# Editing a minibinder against a leucine carboxyl methyltransferase

A tyrosine, offering both an aromatic ring and a hydroxyl group, stood out in the site on the target, a leucine carboxyl methyltransferase from Bacteroidota (the sequence may cover only one domain). Around it lay helices and loops bearing both nonpolar and charged side chains. All structures and binding effects described here were predicted by computation, and none was measured.

Target sequence: MEKQPRDFNTISPSARALLLMKGLTDIPFAREAARLMMAPEPYVPDYNTKEPWFWARLVHFENRYHSIDQLLQGITHQHILELSSGFSFRGLAAVQQQALHYIDTDLPDLIATKQRFLHDLQQHLPPAKGQLETLPLNALDEQQFTAVTGRFAEGPLTIVNEGLLMYLDQQEKSVLCSLIRKTLETRGGYWITADIYIKRDRESEQAAGTEDQLSSFFAQHRINDNMFNSFDDAAAFFREAGFEIDKEAEPDYTRLTAFNHLLKNADSAMLERMRHRGKIHATWRLRLR

Starting binder: GEGDSLAELVEKLSRVVRASKGSDSPEVKAEIDRLVKLIIKKVNSGDVSEDEMQQTLSAFISLDVKNPGLFPDEVIQFLFKEFKALQ

Computed backbone of the complex, before any changes:
């Protein structure tokens, strides 16, 4: 018997906490959105009281954001669908720079809040070059998925996600893969996912993750159980689902504002741990086999 | 060569490493070693800003993460120490 559906329809503490962390970076619109999230209270970025491991976590999230943009480079398709975008404003940034059609999606309550934020953010921007739509979507619901993808004109589609797959069990991942595969079989295009995580020792991860809402949220949702055992196992999973890896993102810490803060606050021992930690995450651009 | 800025040397190093795609040819290894030595020499000259050091260290760590073992620990530790000295 399948477990009861998890309810992500409210703004989760982790989505709020992640946005407030991202407000310390140059991720497009993150600081402005953090101010809107905190209103009517002020958002005062605090660079001076954070432990080095806070910066290490933020470096991961900043790198993850940019890794998708890296894999979007060189794609000439003008259609992008983002699944479970949270308070990422990649779509707004994209349509300000390019004549493309971006559909940005998440569950209804998050999208309602995000639409209010977008109203404020867009008031002070020049006219967009592209078209942005912000729509509710349960990415596992075939009728909703088909309705959203049907809004694009003919042609290839790039589907992107960040912060999604680690919340899905194996059956849910297979459902999503089937929906994406069917869409790409008809349209062509790519799937870019920033969610290729490899299991770590749970005890070590809990000890390193100290007291914050993100660590508690991960434990509640059994995030580690939904990760892959190895990159080879992840590749095999997507291959069985009908995909192959077209490209893998390369880290570029020169672009990361959080990395400067990490380096200023870390000592040699922490740097060596980071260098020798081993790779536990990847962002992949997938295509049909 | 020796007339290149620190940023130019780091960019050349990045291009060589990425173009090699993990090749272990003696020519590629020699060019990497040559560029690393020039970068260390430029840093040792003492005419390097905090921003230049941060960018250099960040570039080395980026390449190191992609290519584990590419740089000796001593090289990374040297660059980190020089960055911290500018704080």
């Amino acid at each position: 018997m399948e477990k009861q559906p998890r309810d992500f329809n409210t703004i989760s503490p982790s989505a709020r906490a992640l946005l407030l962390m991202k407000g310390l970076t140059d991720i497009p619109f993150a600081r402005e959105a953090a101010r809107l999230m905190m209103a009517p209270e002020p958002y005062v970025p605090d660079y001076n009281t954070k432990e080095p491991w806070f910066w290490a976590r933020l470096v991961h999230f900043e790198n993850r954001y940019h890794s998708i943009d890296q894999l979007l480079q060189g794609i000439t398709h003008q259609h992008i669908l983002e699944l479970s975008s949270g308070f990422s404003f990649r779509g707004l940034a994209a349509v300000q720079q390019q004549a493309l059609h971006y559909i940005d999606t998440d569950l209804p309550d998050l999208i309602a809040t995000k639409q209010r934020f977008l109203h404020d953010l867009q008031q002070h921007l020049p006219p967009a070059k592209g078209q942005l739509e912000t729509l509710p979507l349960n990415a596992l619901d075939e009728q909703q998925f088909t309705a959203v993808t049907g809004r694009f004109a003919e042609g290839p589609l790039t589907i992107v996600n960040e912060g999604l797959l680690m919340y899905l069990d194996q059956q849910e991942k297979s459902v999503l893969c089937s929906l994406i595969r069917k869409t790409l079989e008809t349209r062509g295009g790519y799937w870019i996912t920033a969610d290729i995580y490899i299991k770590r020792d749970r005890e070590s991860e809990q000890a390193a993750g100290t007291e914050d809402q993100l660590s508690s949220f991960f434990a509640q949702h059994r995030i580690n159980d939904n990760m892959f055992n190895s990159f080879d196992d992840a590749a095999a999973f997507f291959r069985e689902a009908g995909f192959e890896i077209d490209k893998e993102a390369e880290p570029d810490y020169t672009r990361l504002t959080a990395f400067n803060h990490l380096l200023k606050n870390a000592d040699s021992a922490m740097l060596e741990r980071m260098r020798h930690r081993g790779k536990i995450h990847a962002t992949w651009r997938l295509r049909l086999r | 060569g020796e007339g290149d800025s620190l940023a130019e040397l780091v960019e050349k190093l990045s291009r060589v490493v990425r173009a090699s795609k993990g090749s272990d040819s003696p020519e590629v290894k020699a060019e990497i070693d040559r560029l690393v030595k020039l970068i260390i020499k430029k840093v040792n000259s003492g005419d390097v800003s905090e921003d230049e050091m941060q960018q250099t260290l960040s570039a080395f760590i980026s390449l190191d993460v992609k290519n584990p073992g590419l740089f000796p620990d001593e090289v990374i530790q040297f660059l980190f120490k020089e960055f911290k000295a500018l704080q």

The 87-residue binder met the site mainly through helices 3 and 4. Every edit was made in the binder, and residues numbered 250 and above, including that tyrosine, Y253, belong to the target. Each variant was built from and compared with the working design, meaning the best design so far.

## 1. Positions 80 and 84

The first variant combined F to Y at position 80 with K to E at position 84, both in helix 4. F80 had rested against L263, D267, S268 and L271, while K84 had hydrogen-bonded to the backbone of L263, K264 and A266.

Predicted binding suffered badly, and the edits were dropped. No reliable pose emerged. Glutamate cannot donate hydrogen bonds to backbone carbonyls as lysine does, a plausible cause, although the tyrosine may also have contributed.

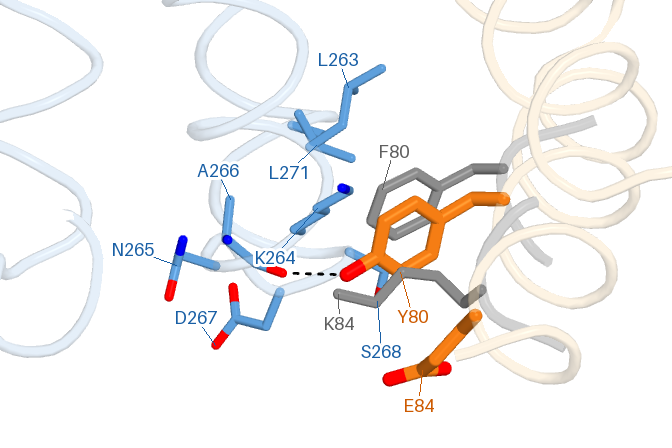
F to Y at position 80 and K to E at position 84 near L263 through S268 and L271, with old side chains gray, new ones orange and target residues blue. Here and below, any dashes link polar atoms that lie close in one sampled model; the discussion ignores those that don't recur across predictions.

## 2. Positions 58 and 76

Next came S to T at position 58 and I to L at position 76. In helix 3, S58 had nestled against Y253, T254 and F259; in helix 4, I76 had touched R275.

Compared with the working design, the pair produced much looser modelled binding and was set aside. Both residues kept their partners, and Q54 gained a hydrogen bond to N260. However, E50 lost its salt bridge to K264, and hydrogen bonds from Q55 to T254 and Q77 to S268 disappeared. Either altered shape may have shifted the helices.

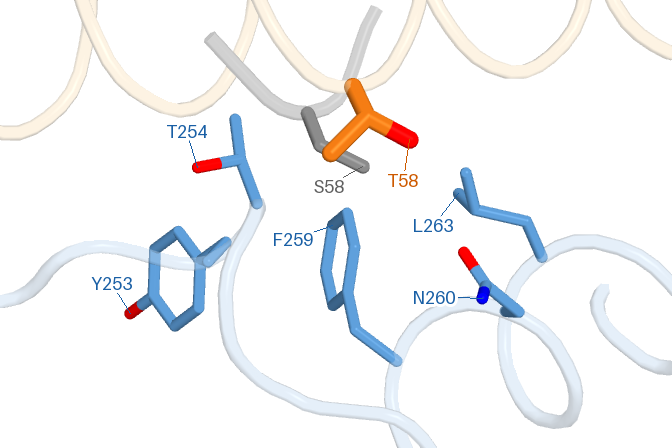
S to T at position 58, beside Y253, T254 and F259.

## 3. Position 55

This edit was Q to F at position 55 in helix 3, where glutamine had hydrogen-bonded to the backbone of T254.

Predicted affinity for the target improved, and the variant became the working design. F55 lay against T254, while V65 lost its packing with Y253. The ring's broad surface was probably worth more than a hydrogen bond that water could also supply.

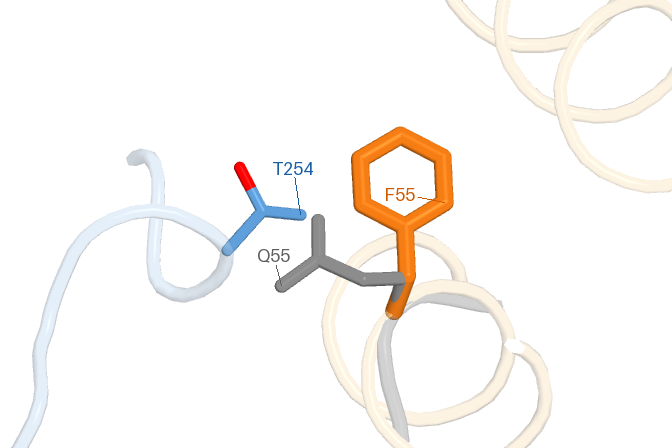
Q to F at position 55, beside T254.

## 4. Positions 57 and 76

L to I at position 57 was paired with I to V at position 76. L57, in helix 3, had contacted L263, and I76 had leaned on L271 and R275.

Computed binding suffered greatly, so neither edit was kept. The binder could not be placed with confidence. The shorter valine may have left a gap, but this variant could not separate the edits.

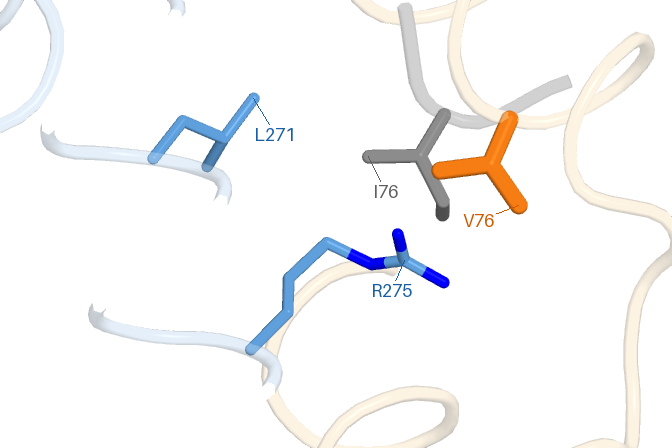
I to V at position 76, overlaid on the earlier design's pose near L271 and R275.

## 5. Positions 54 and 65

Helix 3 received Q to T at position 54 and V to E at position 65. Q54 had touched N260, while V65 had only grazed P251 and Y253.

Together they produced tighter predicted binding, and both entered the working design. T54 stayed against N260, and E65 settled against P251 and Y253, hydrogen-bonding to the tyrosine. Glutamate's longer reach and polar tip may explain the gain, though neither edit was tested alone.

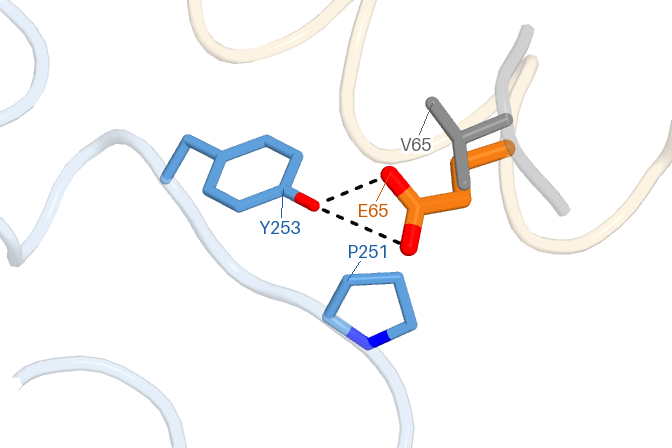
V to E at position 65, beside P251 and Y253.

## 6. Position 76

A single edit, I to A at position 76, shortened the side chain that had rested on R275.

Expected affinity worsened sharply, with no dependable pose, and I76 stayed. Alanine was probably too small to support the nonpolar stem of R275. Both earlier variants involving this position had also fared poorly, suggesting that isoleucine's particular shape mattered.

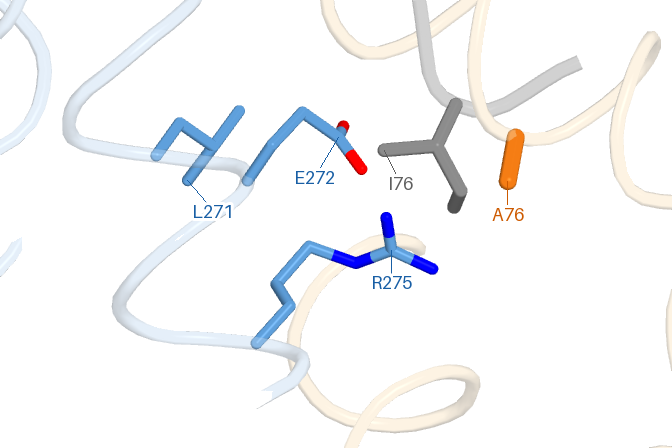
I to A at position 76, overlaid on the earlier pose near L271, E272 and R275.

## 7. Positions 55 and 87

F to Y at position 55 accompanied Q to W at position 87. F55 had covered T254, and Q87, in the terminal loop, had touched K264.

Modelled binding suffered heavily, and the variant was discarded. Without a trustworthy pose, contacts could not show whether the added hydroxyl, the bulky tryptophan or both were responsible.

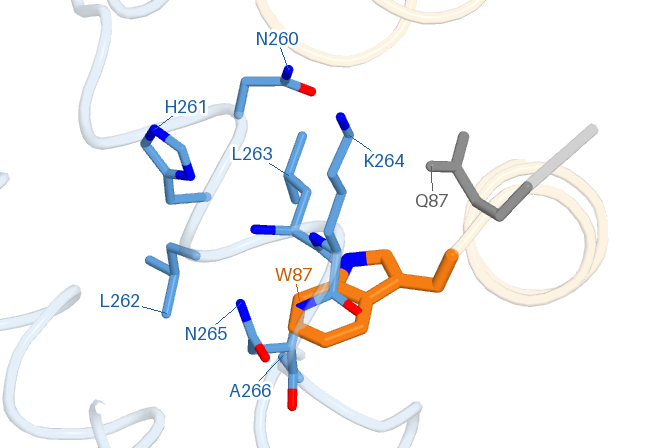
Q to W at position 87, overlaid on the earlier pose near N260 through A266.

## 8. Positions 73 and 84

Helix 4 received D to Q at position 73 and K to Q at position 84. D73 had formed a salt bridge with R275 while sitting near the like-charged E272. K84 had bonded to the backbone of L263, K264 and A266.

The pair produced far looser predicted binding and was not retained. The pose was uncertain. Glutamine can donate hydrogen bonds, so lysine's reach or charge may have been what was missing, though position 73 could also have contributed.

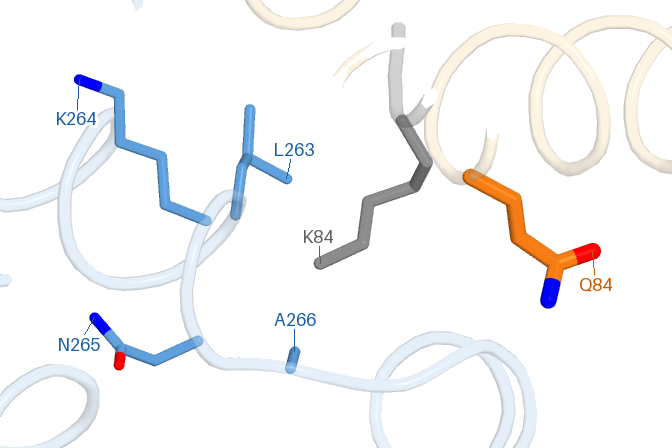
K to Q at position 84, overlaid on the earlier pose near L263 through A266.

## 9. Positions 57 and 61

L to I at position 57 returned, now with I to W at position 61. Along helix 3, L57 had met L263, and I61 had met Y253 and F259.

Computed affinity improved, and both edits joined the working design. I57 still touched L263, while W61 kept Y253 and F259 and also reached L271, M274 and R275. E50 and T54 gained hydrogen bonds to N260, although F80 and K84 gave up some contacts. The large ring plausibly filled a nonpolar hollow, but its contribution was not isolated.

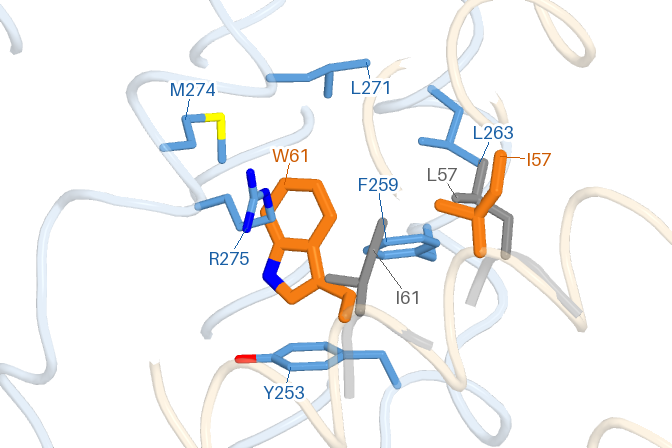
I to W at position 61 and L to I at position 57, among Y253, F259, L263, L271, M274 and R275.

## 10. Position 73

The edit was D to P at position 73. Still close to E272, the aspartate had paired with R275 and hydrogen-bonded to H276.

Predicted binding was essentially unaffected, and D73 remained. P73 made no lasting target contact. Relief from repulsion by E272 may have offset the lost attractions.

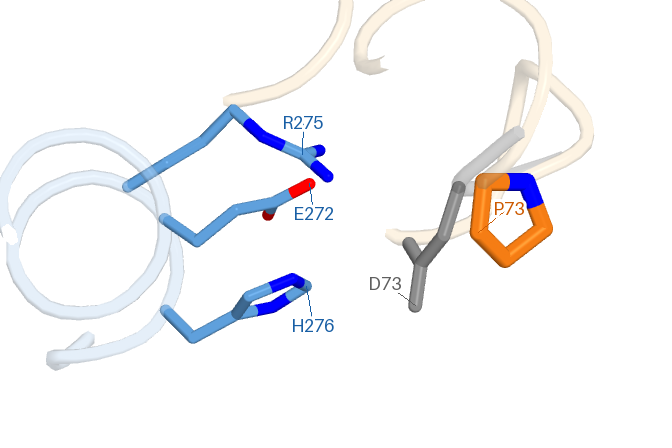
D to P at position 73, near E272, R275 and H276.

## 11. Position 61

W to R at position 61 replaced the ring that had spanned Y253, F259, L271, M274 and R275.

This produced much looser modelled binding than the working design, which kept W61. No convincing pose was found. Arginine probably covered the nonpolar surface poorly while bringing a positive charge close to R275.

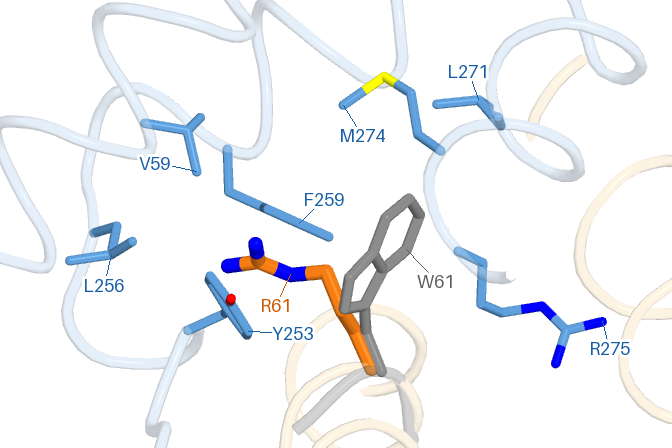
W to R at position 61, overlaid on the earlier pose near Y253, F259, L271, M274 and R275.

## 12. Position 62

S to Y at position 62 enlarged a helix 3 residue that had hydrogen-bonded to the backbone of Y253.

Expected affinity worsened greatly, and serine was retained. Y62 touched E250, P251 and Y253 and hydrogen-bonded to E250, but the backbone bond vanished. The binder's R18 also lost E250 and P251, and E65 lost P251. The ring seemed to have made its contacts by displacing its neighbours.

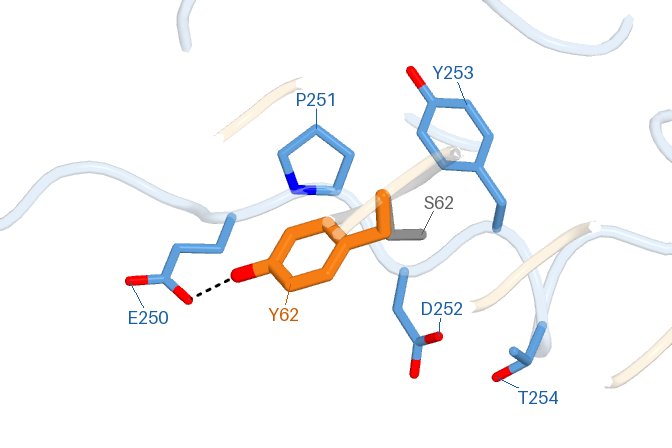
S to Y at position 62, beside E250 through T254.

## 13. Positions 77 and 87

This variant carried Q to L at position 77 and Q to L at position 87. Q77, in helix 4, had touched and hydrogen-bonded to E272, and Q87 had lain against K264.

Computed binding suffered, so both glutamines stayed. The leucines kept the same partners, but the bond to E272 was lost, as were R18's links to the target. Polar side chains may simply have suited these charged neighbours better.

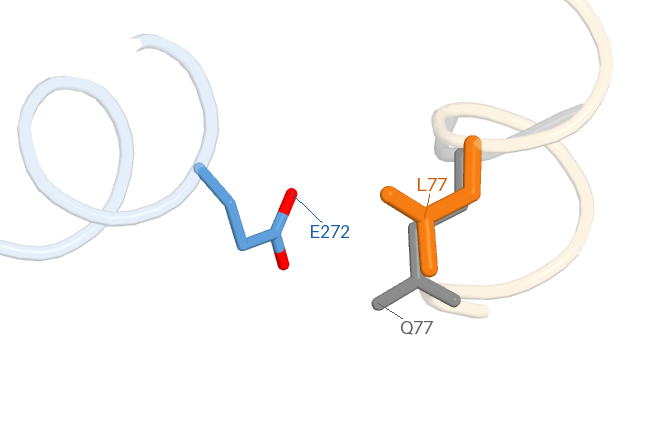
Q to L at position 77, beside E272.

## 14. Positions 50 and 73

E to L at position 50 came with D to Y at position 73. E50, in helix 3, had formed a hydrogen bond with N260 and a salt bridge with K264. D73 had engaged R275 and H276.

The pair produced far looser predicted binding and was rejected. L50 had no stable target partner, and T54 lost its bond to N260. Y73 lay against E272 and R275, hydrogen-bonding to E272. Since proline had been tolerated at 73, losing E50 seemed the likelier cause.

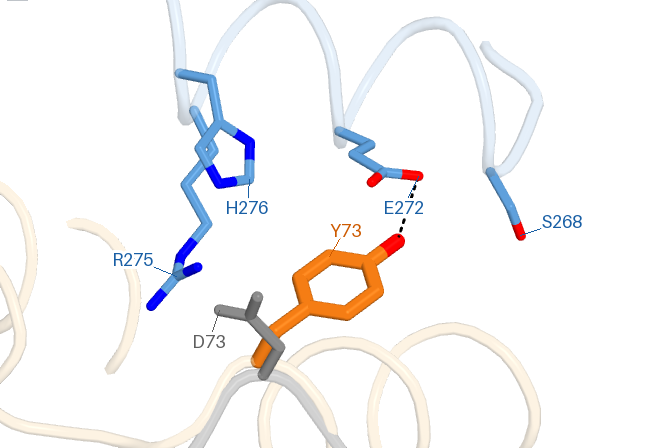
D to Y at position 73, near S268, E272, R275 and H276.

## 15. Position 84

K to I at position 84 removed the amine that had bonded to the backbone of L263 and A266.

Modelled affinity worsened steeply, and K84 was kept. I84 touched only S268, and polar contacts from R18 and E50 were lost too. Together with variants 1 and 8, this suggested that the target's backbone here favored a long, positively charged donor.

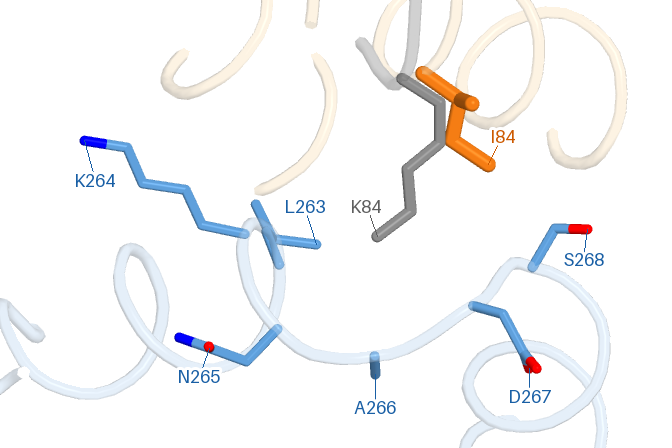
K to I at position 84, beside L263 through S268.

## 16. Positions 50 and 73

E to L at position 50 was combined with D to L at position 73. As before, E50 had held N260 and K264, and D73 had held R275 and H276.

Predicted binding suffered severely, leaving the working design unchanged. L50 again found no steady partner, L73 merely brushed R275, and T54 lost its bond to N260. The shared edit pointed toward E50, although it was never changed alone.

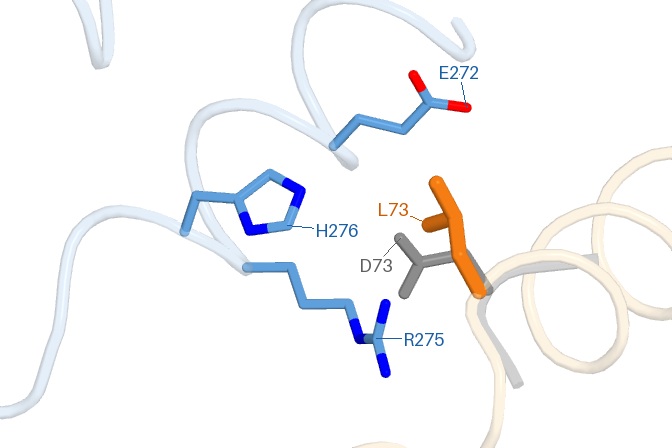
D to L at position 73, near E272, R275 and H276.

## 17. Position 18

R to M at position 18 altered helix 1, where arginine had formed a salt bridge with E250 and a hydrogen bond to the backbone of P251.

The edit produced roughly equivalent computed binding and was not carried forward. M18 made no persistent target contact, but the binder's K66 gained a salt bridge with E250, perhaps compensating.

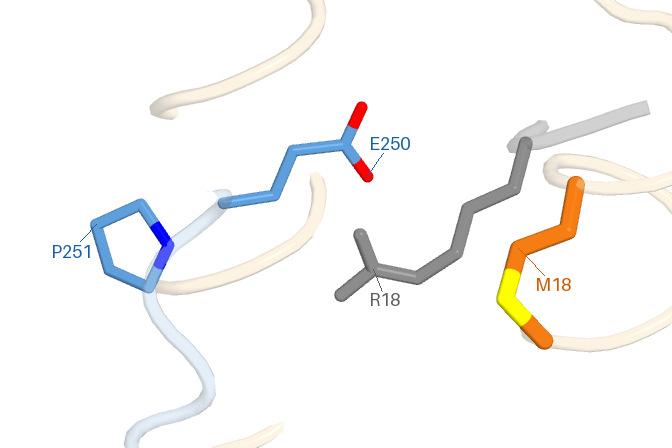
R to M at position 18, near E250 and P251.

## The final design

Variant 9 was the best overall, with far better predicted binding than the start. It carried Q to T at position 54, Q to F at position 55, L to I at position 57, I to W at position 61 and V to E at position 65.

Final binder: GEGDSLAELVEKLSRVVRASKGSDSPEVKAEIDRLVKLIIKKVNSGDVSEDEMTFTISAFWSLDEKNPGLFPDEVIQFLFKEFKALQ

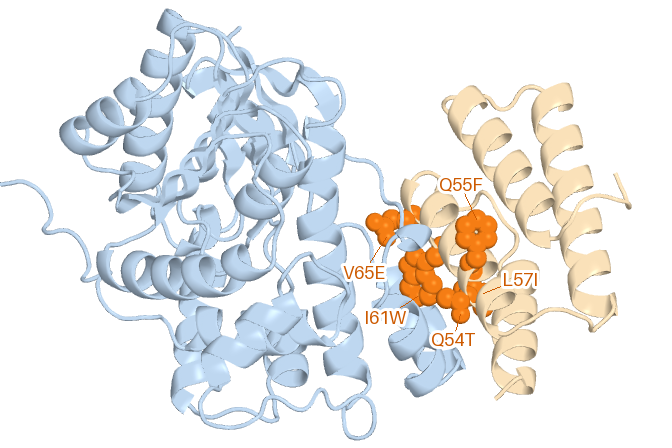
The whole final complex, with the target pale blue, the binder pale orange and side chains that differ from the start as orange spheres.

## What this target wants from a binder

Along binder helix 3, the predictions favored aromatic packing: phenylalanine at 55 against T254, and tryptophan at 61 reaching from Y253 and F259 to L271, M274 and R275. Around these they favored serines at 58 and 62, an aliphatic residue at 57 against L263, a polar residue at 54 beside N260, and glutamates at 50 and 65 facing K264 and Y253, respectively. The evidence for 50, 54, 57, 58 and 65 came only from paired edits.

On helix 4, the predictions favored isoleucine at 76 against R275 and lysine at 84 bonding to the target's backbone, with less direct support for F80, Q77 and the terminal Q87. Positions 18 and 73 each gave up a salt bridge at little predicted cost. The changes to avoid, by these predictions, were arginine at 61, a bulky ring at 62, a smaller side chain at 76, loss of lysine at 84 and, probably, a nonpolar residue at 50.